Nanobody mutations against a rhodanese-like domain

The starting design is a nanobody that rests all three CDR loops on a rhodanese-like domain-containing protein from a Pseudobdellovibrionaceae bacterium. All structures and binding effects here come from computation, and none has been measured in a lab.

Target: MTSDFSLREIGGFQFENLIRNRIPFLLFNLGADTKGLFPSYHQGHLERQTIQGSQDEAVIKIREAAAPAEQAIVLLSQDGRSCELVATQLEEAGYTNVYWVKGGMNSLRQEITGG

Starting binder: QVQLVESGGGLVQAGGSLRLSCAASGSTSGINVMGWYRQAPGKERELVAAINKILIAEYADSVKGRFTISRDNAKNTVYLQMNSLKPEDTAVYYCNFSLTITRYGTRTVYDYWGKGTPVTVSS

Backbone model:
Amino acid sequence: MTSDFSLREIGGFQFENLIRNRIPFLLFNLGADTKGLFPSYHQGHLERQTIQGSQDEAVIKIREAAAPAEQAIVLLSQDGRSCELVATQLEEAGYTNVYWVKGGMNSLRQEITGG
Amino acid sequence: QVQLVESGGGLVQAGGSLRLSCAASGSTSGINVMGWYRQAPGKERELVAAINKILIAEYADSVKGRFTISRDNAKNTVYLQMNSLKPEDTAVYYCNFSLTITRYGTRTVYDYWGKGTPVTVSS
Repeated sequence: MTSDFSLREIGGFQFENLIRNRIPFLLFNLGADTKGLFPSYHQGHLERQTIQGSQDEAVIKIREAAAPAEQAIVLLSQDGRSCELVATQLEEAGYTNVYWVKGGMNSLRQEITGG
Repeated sequence: QVQLVESGGGLVQAGGSLRLSCAASGSTSGINVMGWYRQAPGKERELVAAINKILIAEYADSVKGRFTISRDNAKNTVYLQMNSLKPEDTAVYYCNFSLTITRYGTRTVYDYWGKGTPVTVSS
């Protein structure tokens, strides 16, 4: 029994669909610049789903927001490199549905604005 | 005791459609991936489709464009819509709910499996 696909990393198109279709999640932003990513209606929604913080602050700030253990959490950094480590830290703290944007904001902005 | 119950299997002619569903008969809150696997006689069990809590799905190459997985998070239920069925889709289909827990740097997967629902696609 084997799977060769990943359900933890998400791409730019998938992230855009979360916002446009109002799929519930909490974004934890690790310092990426999210300004102007979407038109105003969707940009406001993104901003309301976002907690800002550093890598070391993720567990504390998500707990302070009273997120339940099953809360879908998406991590975003500028280049994507530290997201897996932060995801592991959140999983250690009991969060069961943690995801991250592959390649971070750099990849995400290229996919959304380049198209 | 958690039990997964599949339904919707049966006999159908090639080109036909079936819709499978799978629901839990106990508490499975916290499940992060729901999926469908199949096993044909004499073959290994293979992944057909899986879907996560934010409704991102992946499919085996052999079913892309023909099968659609979906889930209802409020009902802890997963569905598989199977269209344009072929004789090679004949198998027992199993649902799977999984939960991954990370402790002390170790990721452990806890799986719940259904008993299986047979699907036969005739020529």

Numbering is sequential along each chain, with no antibody scheme. CDR2 covers the target's Phe5, Leu7, Ile10, Leu18 and Tyr99, CDR1 hydrogen bonds to its Thr96, and CDR3 lies against its Arg8, Glu91 and Glu92. Each design mutates the incumbent, the best binder so far.

The first design combines Gly30Ser and Asn32Asp, where both old residues hydrogen bond to target Thr96, with Arg103Tyr and Thr108Glu, where they make little contact. The variant is predicted to lose much of its affinity. No reliable pose emerges, so the cause stays unclear.

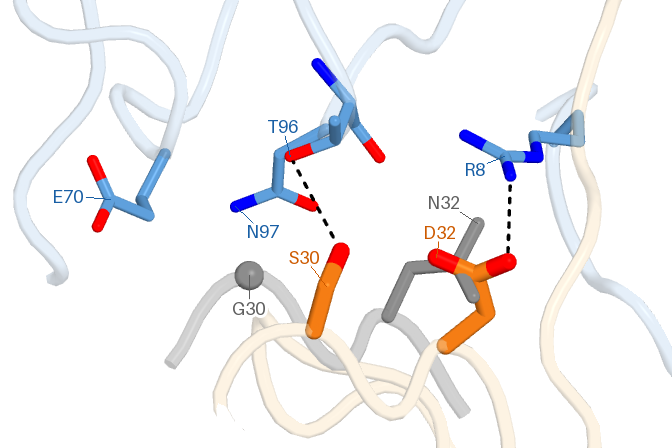
Asn32Asp and Gly30Ser near target Thr96 and Asn97, with old side chains gray, new ones orange and target residues blue. Throughout, dashed lines are the polar contacts of just the one model drawn; some don't hold up in repeat predictions, and the text doesn't count them.

Next come Ala50Ser, Thr102Ser, Gly105Asp and Arg107Lys. Ala50 touches target Phe5, while the other three hold target Glu91 and Glu92. This variant is modelled to bind far less tightly than the incumbent, with no convincing pose. An aspartate beside two glutamates could be repelled, but any of the four may be responsible.

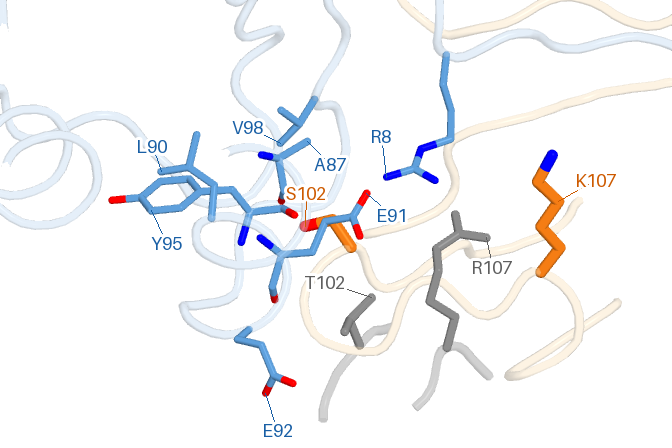
Thr102Ser and Arg107Lys laid onto the earlier pose, near target Arg8, Glu91 and Glu92.

Ile54Val shortens a CDR2 side chain that packs against target Leu18 and Tyr99. In silico, affinity declines. Valine keeps both partners, and binder Arg107 gains a salt bridge to target Asp4, but one carbon fewer probably fills this hydrophobic patch less well.

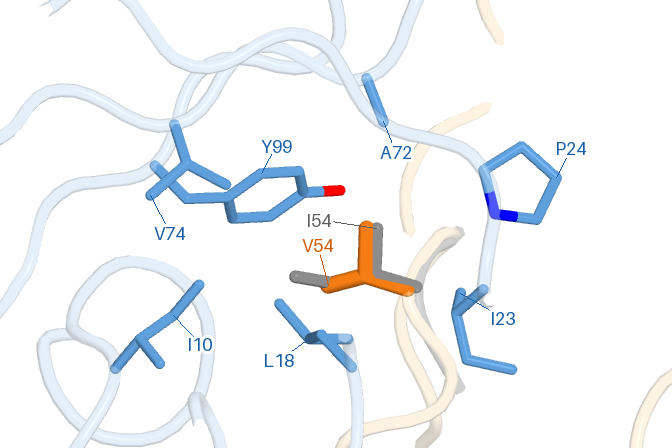
Ile54Val among target Leu18, Ile23 and Tyr99.

Another design carries Gly30Asp, Lys53His, Leu99Glu and Tyr104Arg. Binder Gly30 and Leu99 contact target Thr96, Lys53 meets target Glu70, Asn97 and Tyr99, and Tyr104's backbone bonds to target Glu92. The computed call is weaker binding. Positions 30, 53 and 104 lose their hydrogen bonds and Glu99 finds no steady partner, so the cost may be shared.

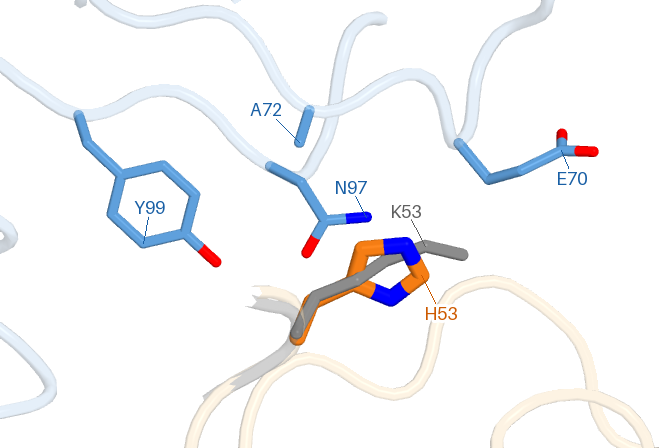
Lys53His beside target Glu70, Asn97 and Tyr99.

Tyr104Arg returns with Glu58Lys, Ser98Arg and Thr100Trp. Glu58 lies on target Phe5 and Leu7, while Ser98 and Thr100 have no lasting contact. These changes are predicted to help binding greatly, and this becomes the incumbent. The pose shifts, and Trp100 packs on target Ser6 and Arg8 and hydrogen bonds to Glu91. Lys58 and Arg104 keep their predecessors' contacts, Arg98 grazes target Phe5, and Arg107 loses its salt bridge to target Glu91. The indole, offering both a broad face and a hydrogen bond donor, is a plausible contributor, though it is never tested alone.

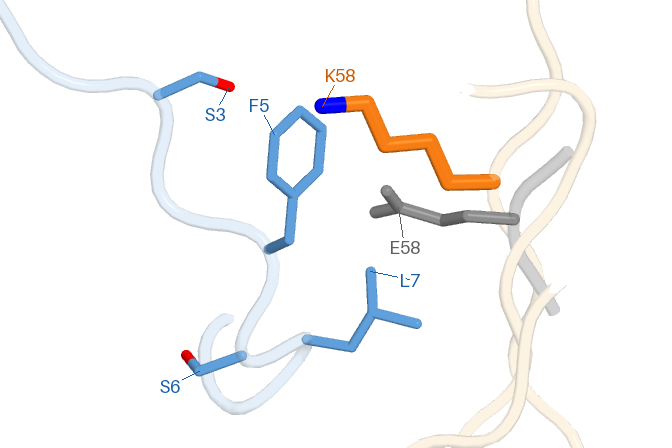
Glu58Lys near target Phe5 and Leu7.

Leu55Phe enlarges a CDR2 residue that only brushes target Ile23. The variant is expected to keep its affinity, and the incumbent stays. The ring packs on Ile23 and the binder gains contacts at the target's N-terminus, but lost packing on target Leu18 and Leu7 may cancel that out.

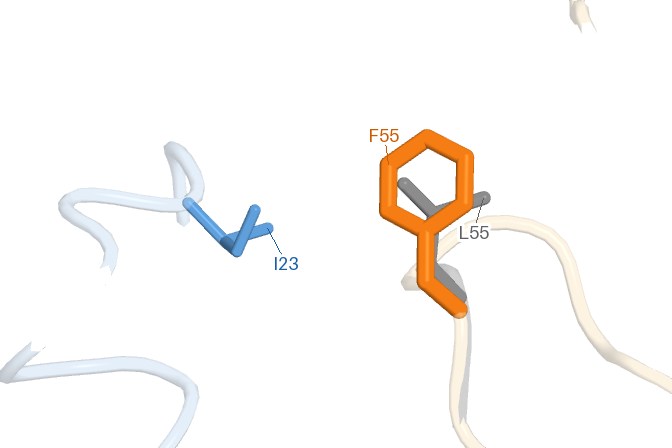
Leu55Phe next to target Ile23.

Asn52Gly removes a side chain that hydrogen bonds to the backbone of target Leu7 and packs on Leu7 and Tyr99. Predicted binding is far less tight, and no dependable pose is found. The asparagine probably anchors CDR2, and glycine may also loosen the loop.

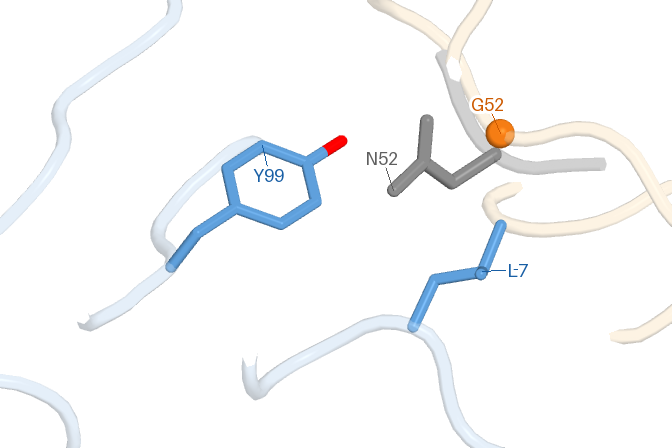
Asn52Gly by target Leu7 and Tyr99.

Val33His alters a CDR1 residue resting on target Ser6 and Leu7. In silico, affinity falls below the incumbent's. Histidine touches target Phe5 and Leu7, but both it and binder Trp100 lose Ser6, despite new polar contacts from binder Arg107. A rigid, polar ring may suit this greasy spot poorly.

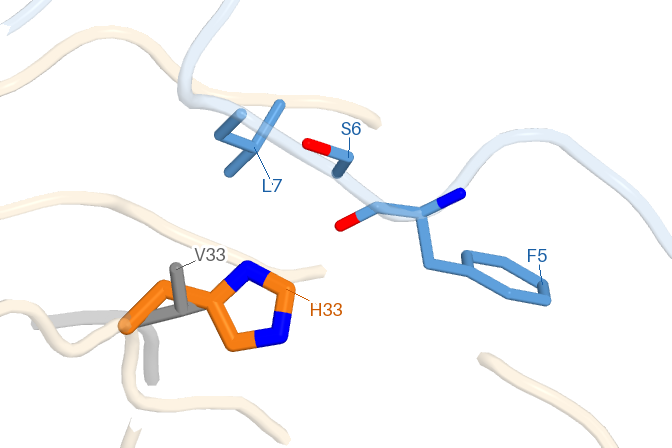
Val33His against target Phe5, Ser6 and Leu7.

Asn32Gln, Ile54Met, Ile56Phe and Lys58Met arrive together. Asn32 bonds to target Thr96's backbone, the isoleucines cover the patch around target Leu18, and Lys58 lies on target Phe5 and Leu7. Binding is computed to weaken. Gln32 loses the bond, Met54 trades target Ile23 for Ala72, and Met58 leaves target Phe5, while Phe56 keeps its partners. Staying hydrophobic apparently does not guarantee a fit.

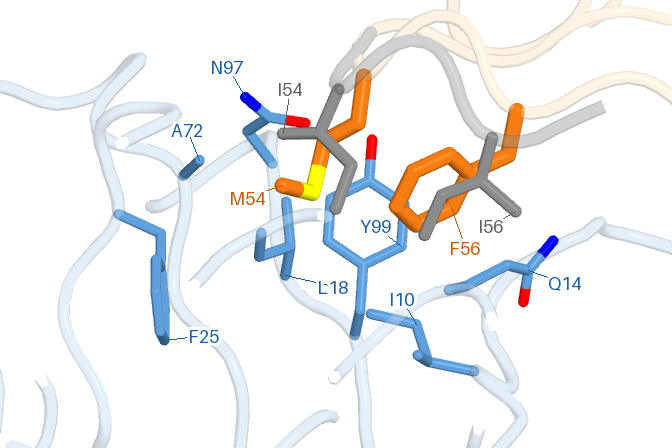
Ile54Met and Ile56Phe near target Ile10, Gln14, Leu18 and Tyr99.

Ile54Leu and Ile56Pro change the same isoleucines, alongside Thr102Ile and Arg104Tyr, where the old residues bond to target Glu91 and Glu92. The set is predicted to hurt binding badly, leaving no trustworthy pose. Proline could distort CDR2, and Ile102 has no hydroxyl to offer the glutamate, but neither effect is isolated.

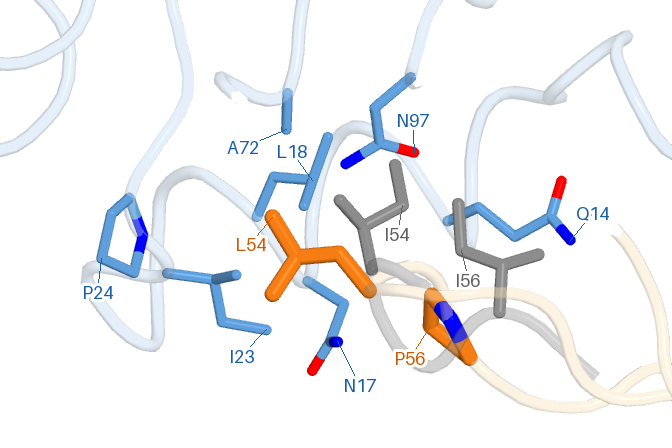
Ile54Leu and Ile56Pro near target Gln14, Leu18 and Ile23.

Then come Ile56Ser, Lys58Leu, Arg98Thr and Arg107Phe. Ile56 covers target Ile10, Gln14 and Leu18, Lys58 and Arg98 touch target Phe5, and Arg107 sits near the like-charged target Arg8. The variant loses a great deal of modelled affinity. The pose moves, Ser56 keeps only Gln14, Leu58 only Phe5, and Thr98 nothing steady. Phe107 packs on Arg8 without repulsion, but lost hydrophobic contact probably outweighs that.

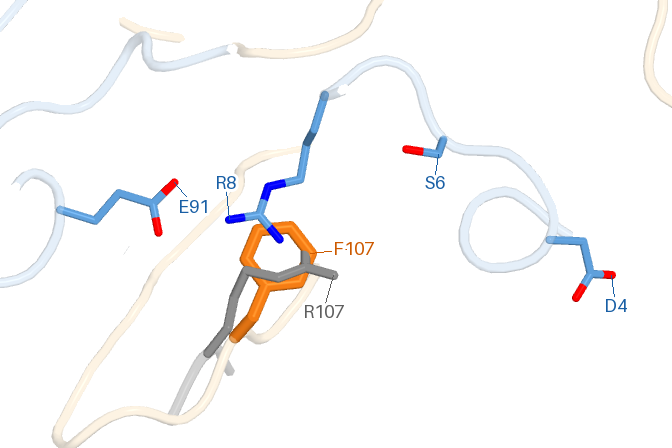
Arg107Phe near target Asp4, Arg8 and Glu91.

Ile31Ser replaces a CDR1 residue with no stable target contact. The variant is predicted to bind more tightly and takes over as incumbent. Ser31 packs on target Thr96, and binder Lys53 gains hydrogen bonds to target Thr96 and Tyr99, although binder Asn32 loses its bond to Thr96. Less bulk may let the loops settle closer.

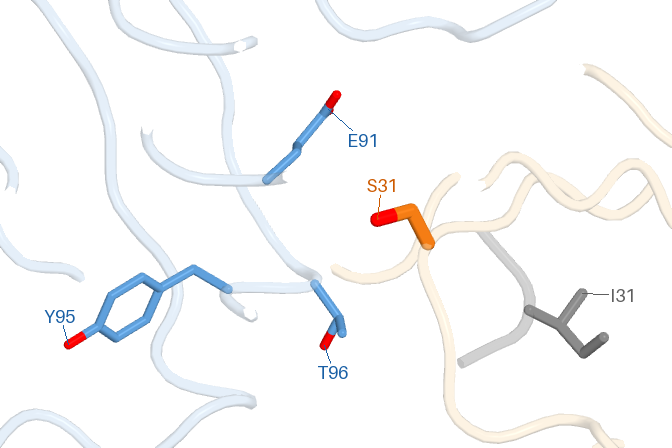
Ile31Ser near target Tyr95 and Thr96, with the old binder laid onto the new pose.

Lys53Asn shortens the residue now bonding to target Thr96 and Tyr99 and packing on Asn97. In silico, affinity drops. Only the backbone bond to Tyr99 survives, suggesting asparagine lacks the reach for the rest.

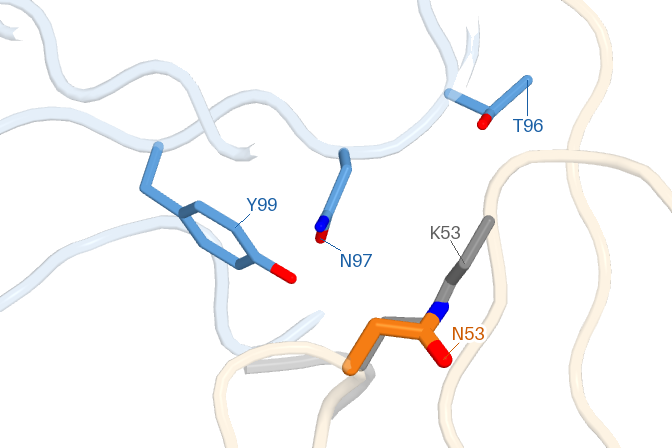
Lys53Asn beside target Thr96, Asn97 and Tyr99.

Asp111Asn neutralizes a CDR3 residue that stays clear of the target. The computed call is essentially unchanged binding, so the incumbent remains. Asparagine makes no steady contact either, and this charge seems to matter little.

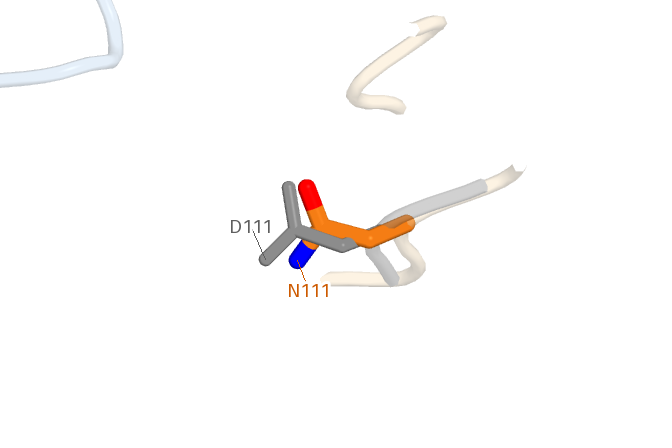
Asp111Asn, with no target residue close enough to draw.

Ser31Gly, Val33Leu, Lys53Arg and Lys58Glu follow. Ser31 and Lys53 contact target Thr96, Val33 rests on target Ser6 and Leu7, and Lys58 now touches only Leu7. The combination is predicted to help binding and becomes the incumbent. Gly31 hardly meets Thr96, Arg53 preserves all of lysine's contacts, and Leu33 and Glu58 both reach target Phe5. Binder Ala50 joins them there, while Tyr37 and Arg98 pick up target Met1. Fuller packing on the target's N-terminal stretch may explain the shared gain.

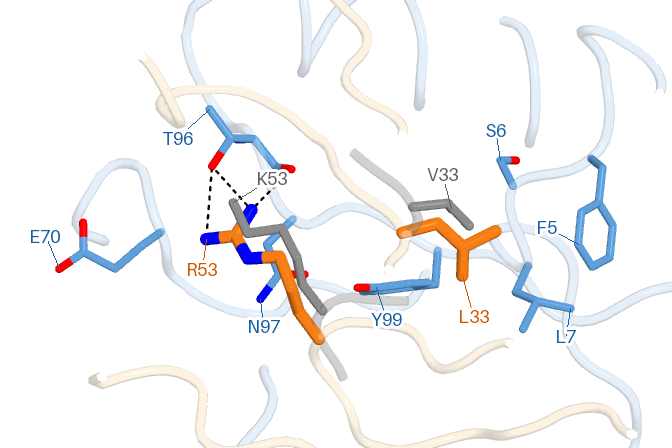
Lys53Arg and Val33Leu near target Phe5, Leu7, Thr96 and Tyr99.

Ile54Thr puts a hydroxyl where isoleucine packs on target Leu18, Ile23 and Tyr99. The variant is expected to lose affinity. Threonine keeps only Tyr99, and binder Trp100 loses its bond to target Glu91. The new residue seems too small and polar for the patch.

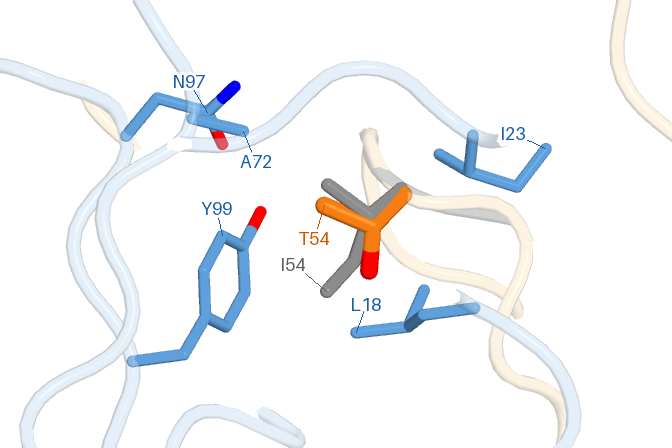
Ile54Thr among target Leu18, Ile23 and Tyr99.

Ile54Phe comes with Leu33Val, Arg53Ser and Ala57Leu. Leu33 covers target Phe5 to Leu7, Arg53 holds target Thr96, Asn97 and Tyr99, and Ala57 skims target Leu7 and Gln14. Modelled binding is far less tight than the incumbent's. Phe54 spreads to target Ile10, Ala72 and Val74, yet Ser53 retains only Tyr99, binder Ile56 loses target Leu18, and Glu58 loses target Leu7. The ring may displace its neighbors, and the short serine probably costs something too.

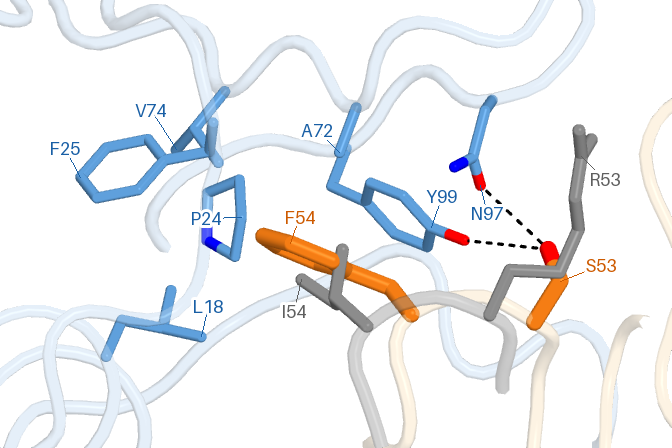
Ile54Phe and Arg53Ser near target Leu18, Ala72, Val74 and Tyr99.

Ala50Phe enlarges a residue packed against target Phe5. In silico, affinity declines. The new ring touches target Leu7 instead, and binder Leu33 and Leu47 also lose Phe5. Alanine probably leaves room that the target's own ring needs.

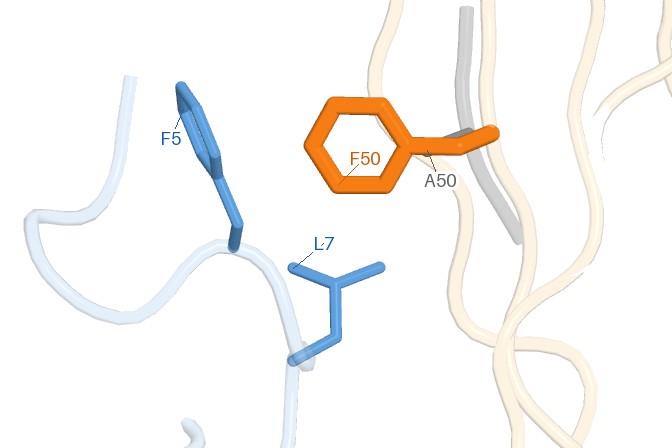
Ala50Phe beside target Phe5 and Leu7.

Gly30Lys, Ile54Tyr, Arg104Tyr and Gly105Lys make up another design. Gly30 grazes target Thr96, Ile54 sits on the target's Leu18 patch, and the backbones of Arg104 and Gly105 bond to target Glu92. The computed call is much weaker binding, with no credible pose. Crowding at 54 or the loss of glycine flexibility could contribute, but the causes cannot be separated.

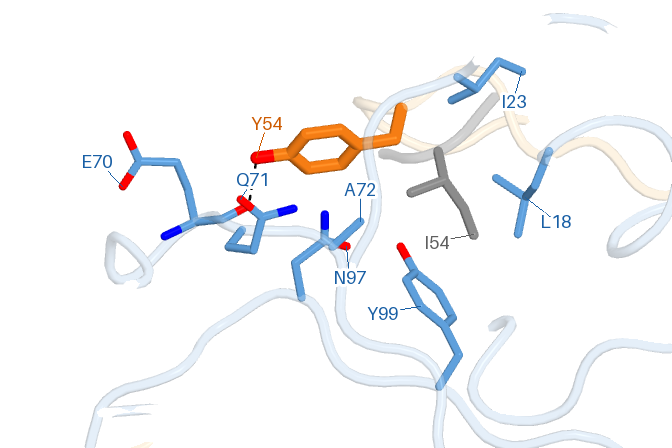
Ile54Tyr near target Leu18, Ile23 and Tyr99.

The best design overall carries Ile31Gly, Val33Leu, Lys53Arg, Ser98Arg, Thr100Trp and Tyr104Arg, with position 58 back to glutamate. It is predicted to bind far better than the start, with a confidently modelled interface.

Final binder: QVQLVESGGGLVQAGGSLRLSCAASGSTSGGNLMGWYRQAPGKERELVAAINRILIAEYADSVKGRFTISRDNAKNTVYLQMNSLKPEDTAVYYCNFRLWITRRGTRTVYDYWGKGTPVTVSS

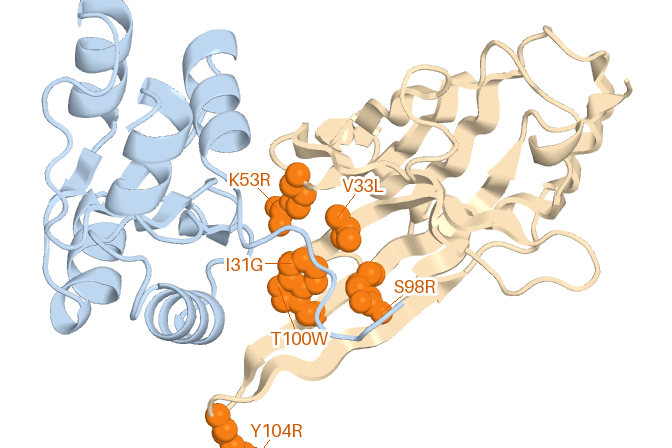
The final complex, with the target pale blue, the binder pale orange and side chains that differ from the start as orange spheres.

For this target, the predictions favor isoleucines at binder positions 54 and 56 over the hydrophobic patch, Asn52 bonded to target Leu7's backbone, and a long lysine or arginine at 53 reaching target Thr96 and Asn97. Around target Phe5 and Leu7 they favor an aliphatic residue at 33 and a small one at 50, and near target Thr96 a small residue at 31. In CDR3, Arg98 meets the target's N-terminus, Trp100 and Thr102 bond to target Glu91, and the backbone of 104 and 105 holds target Glu92, though none of these is tested singly. The predictions argue against removing Asn52's side chain, shortening 53, making 54 smaller or polar, and placing histidine at 33 or phenylalanine at 50.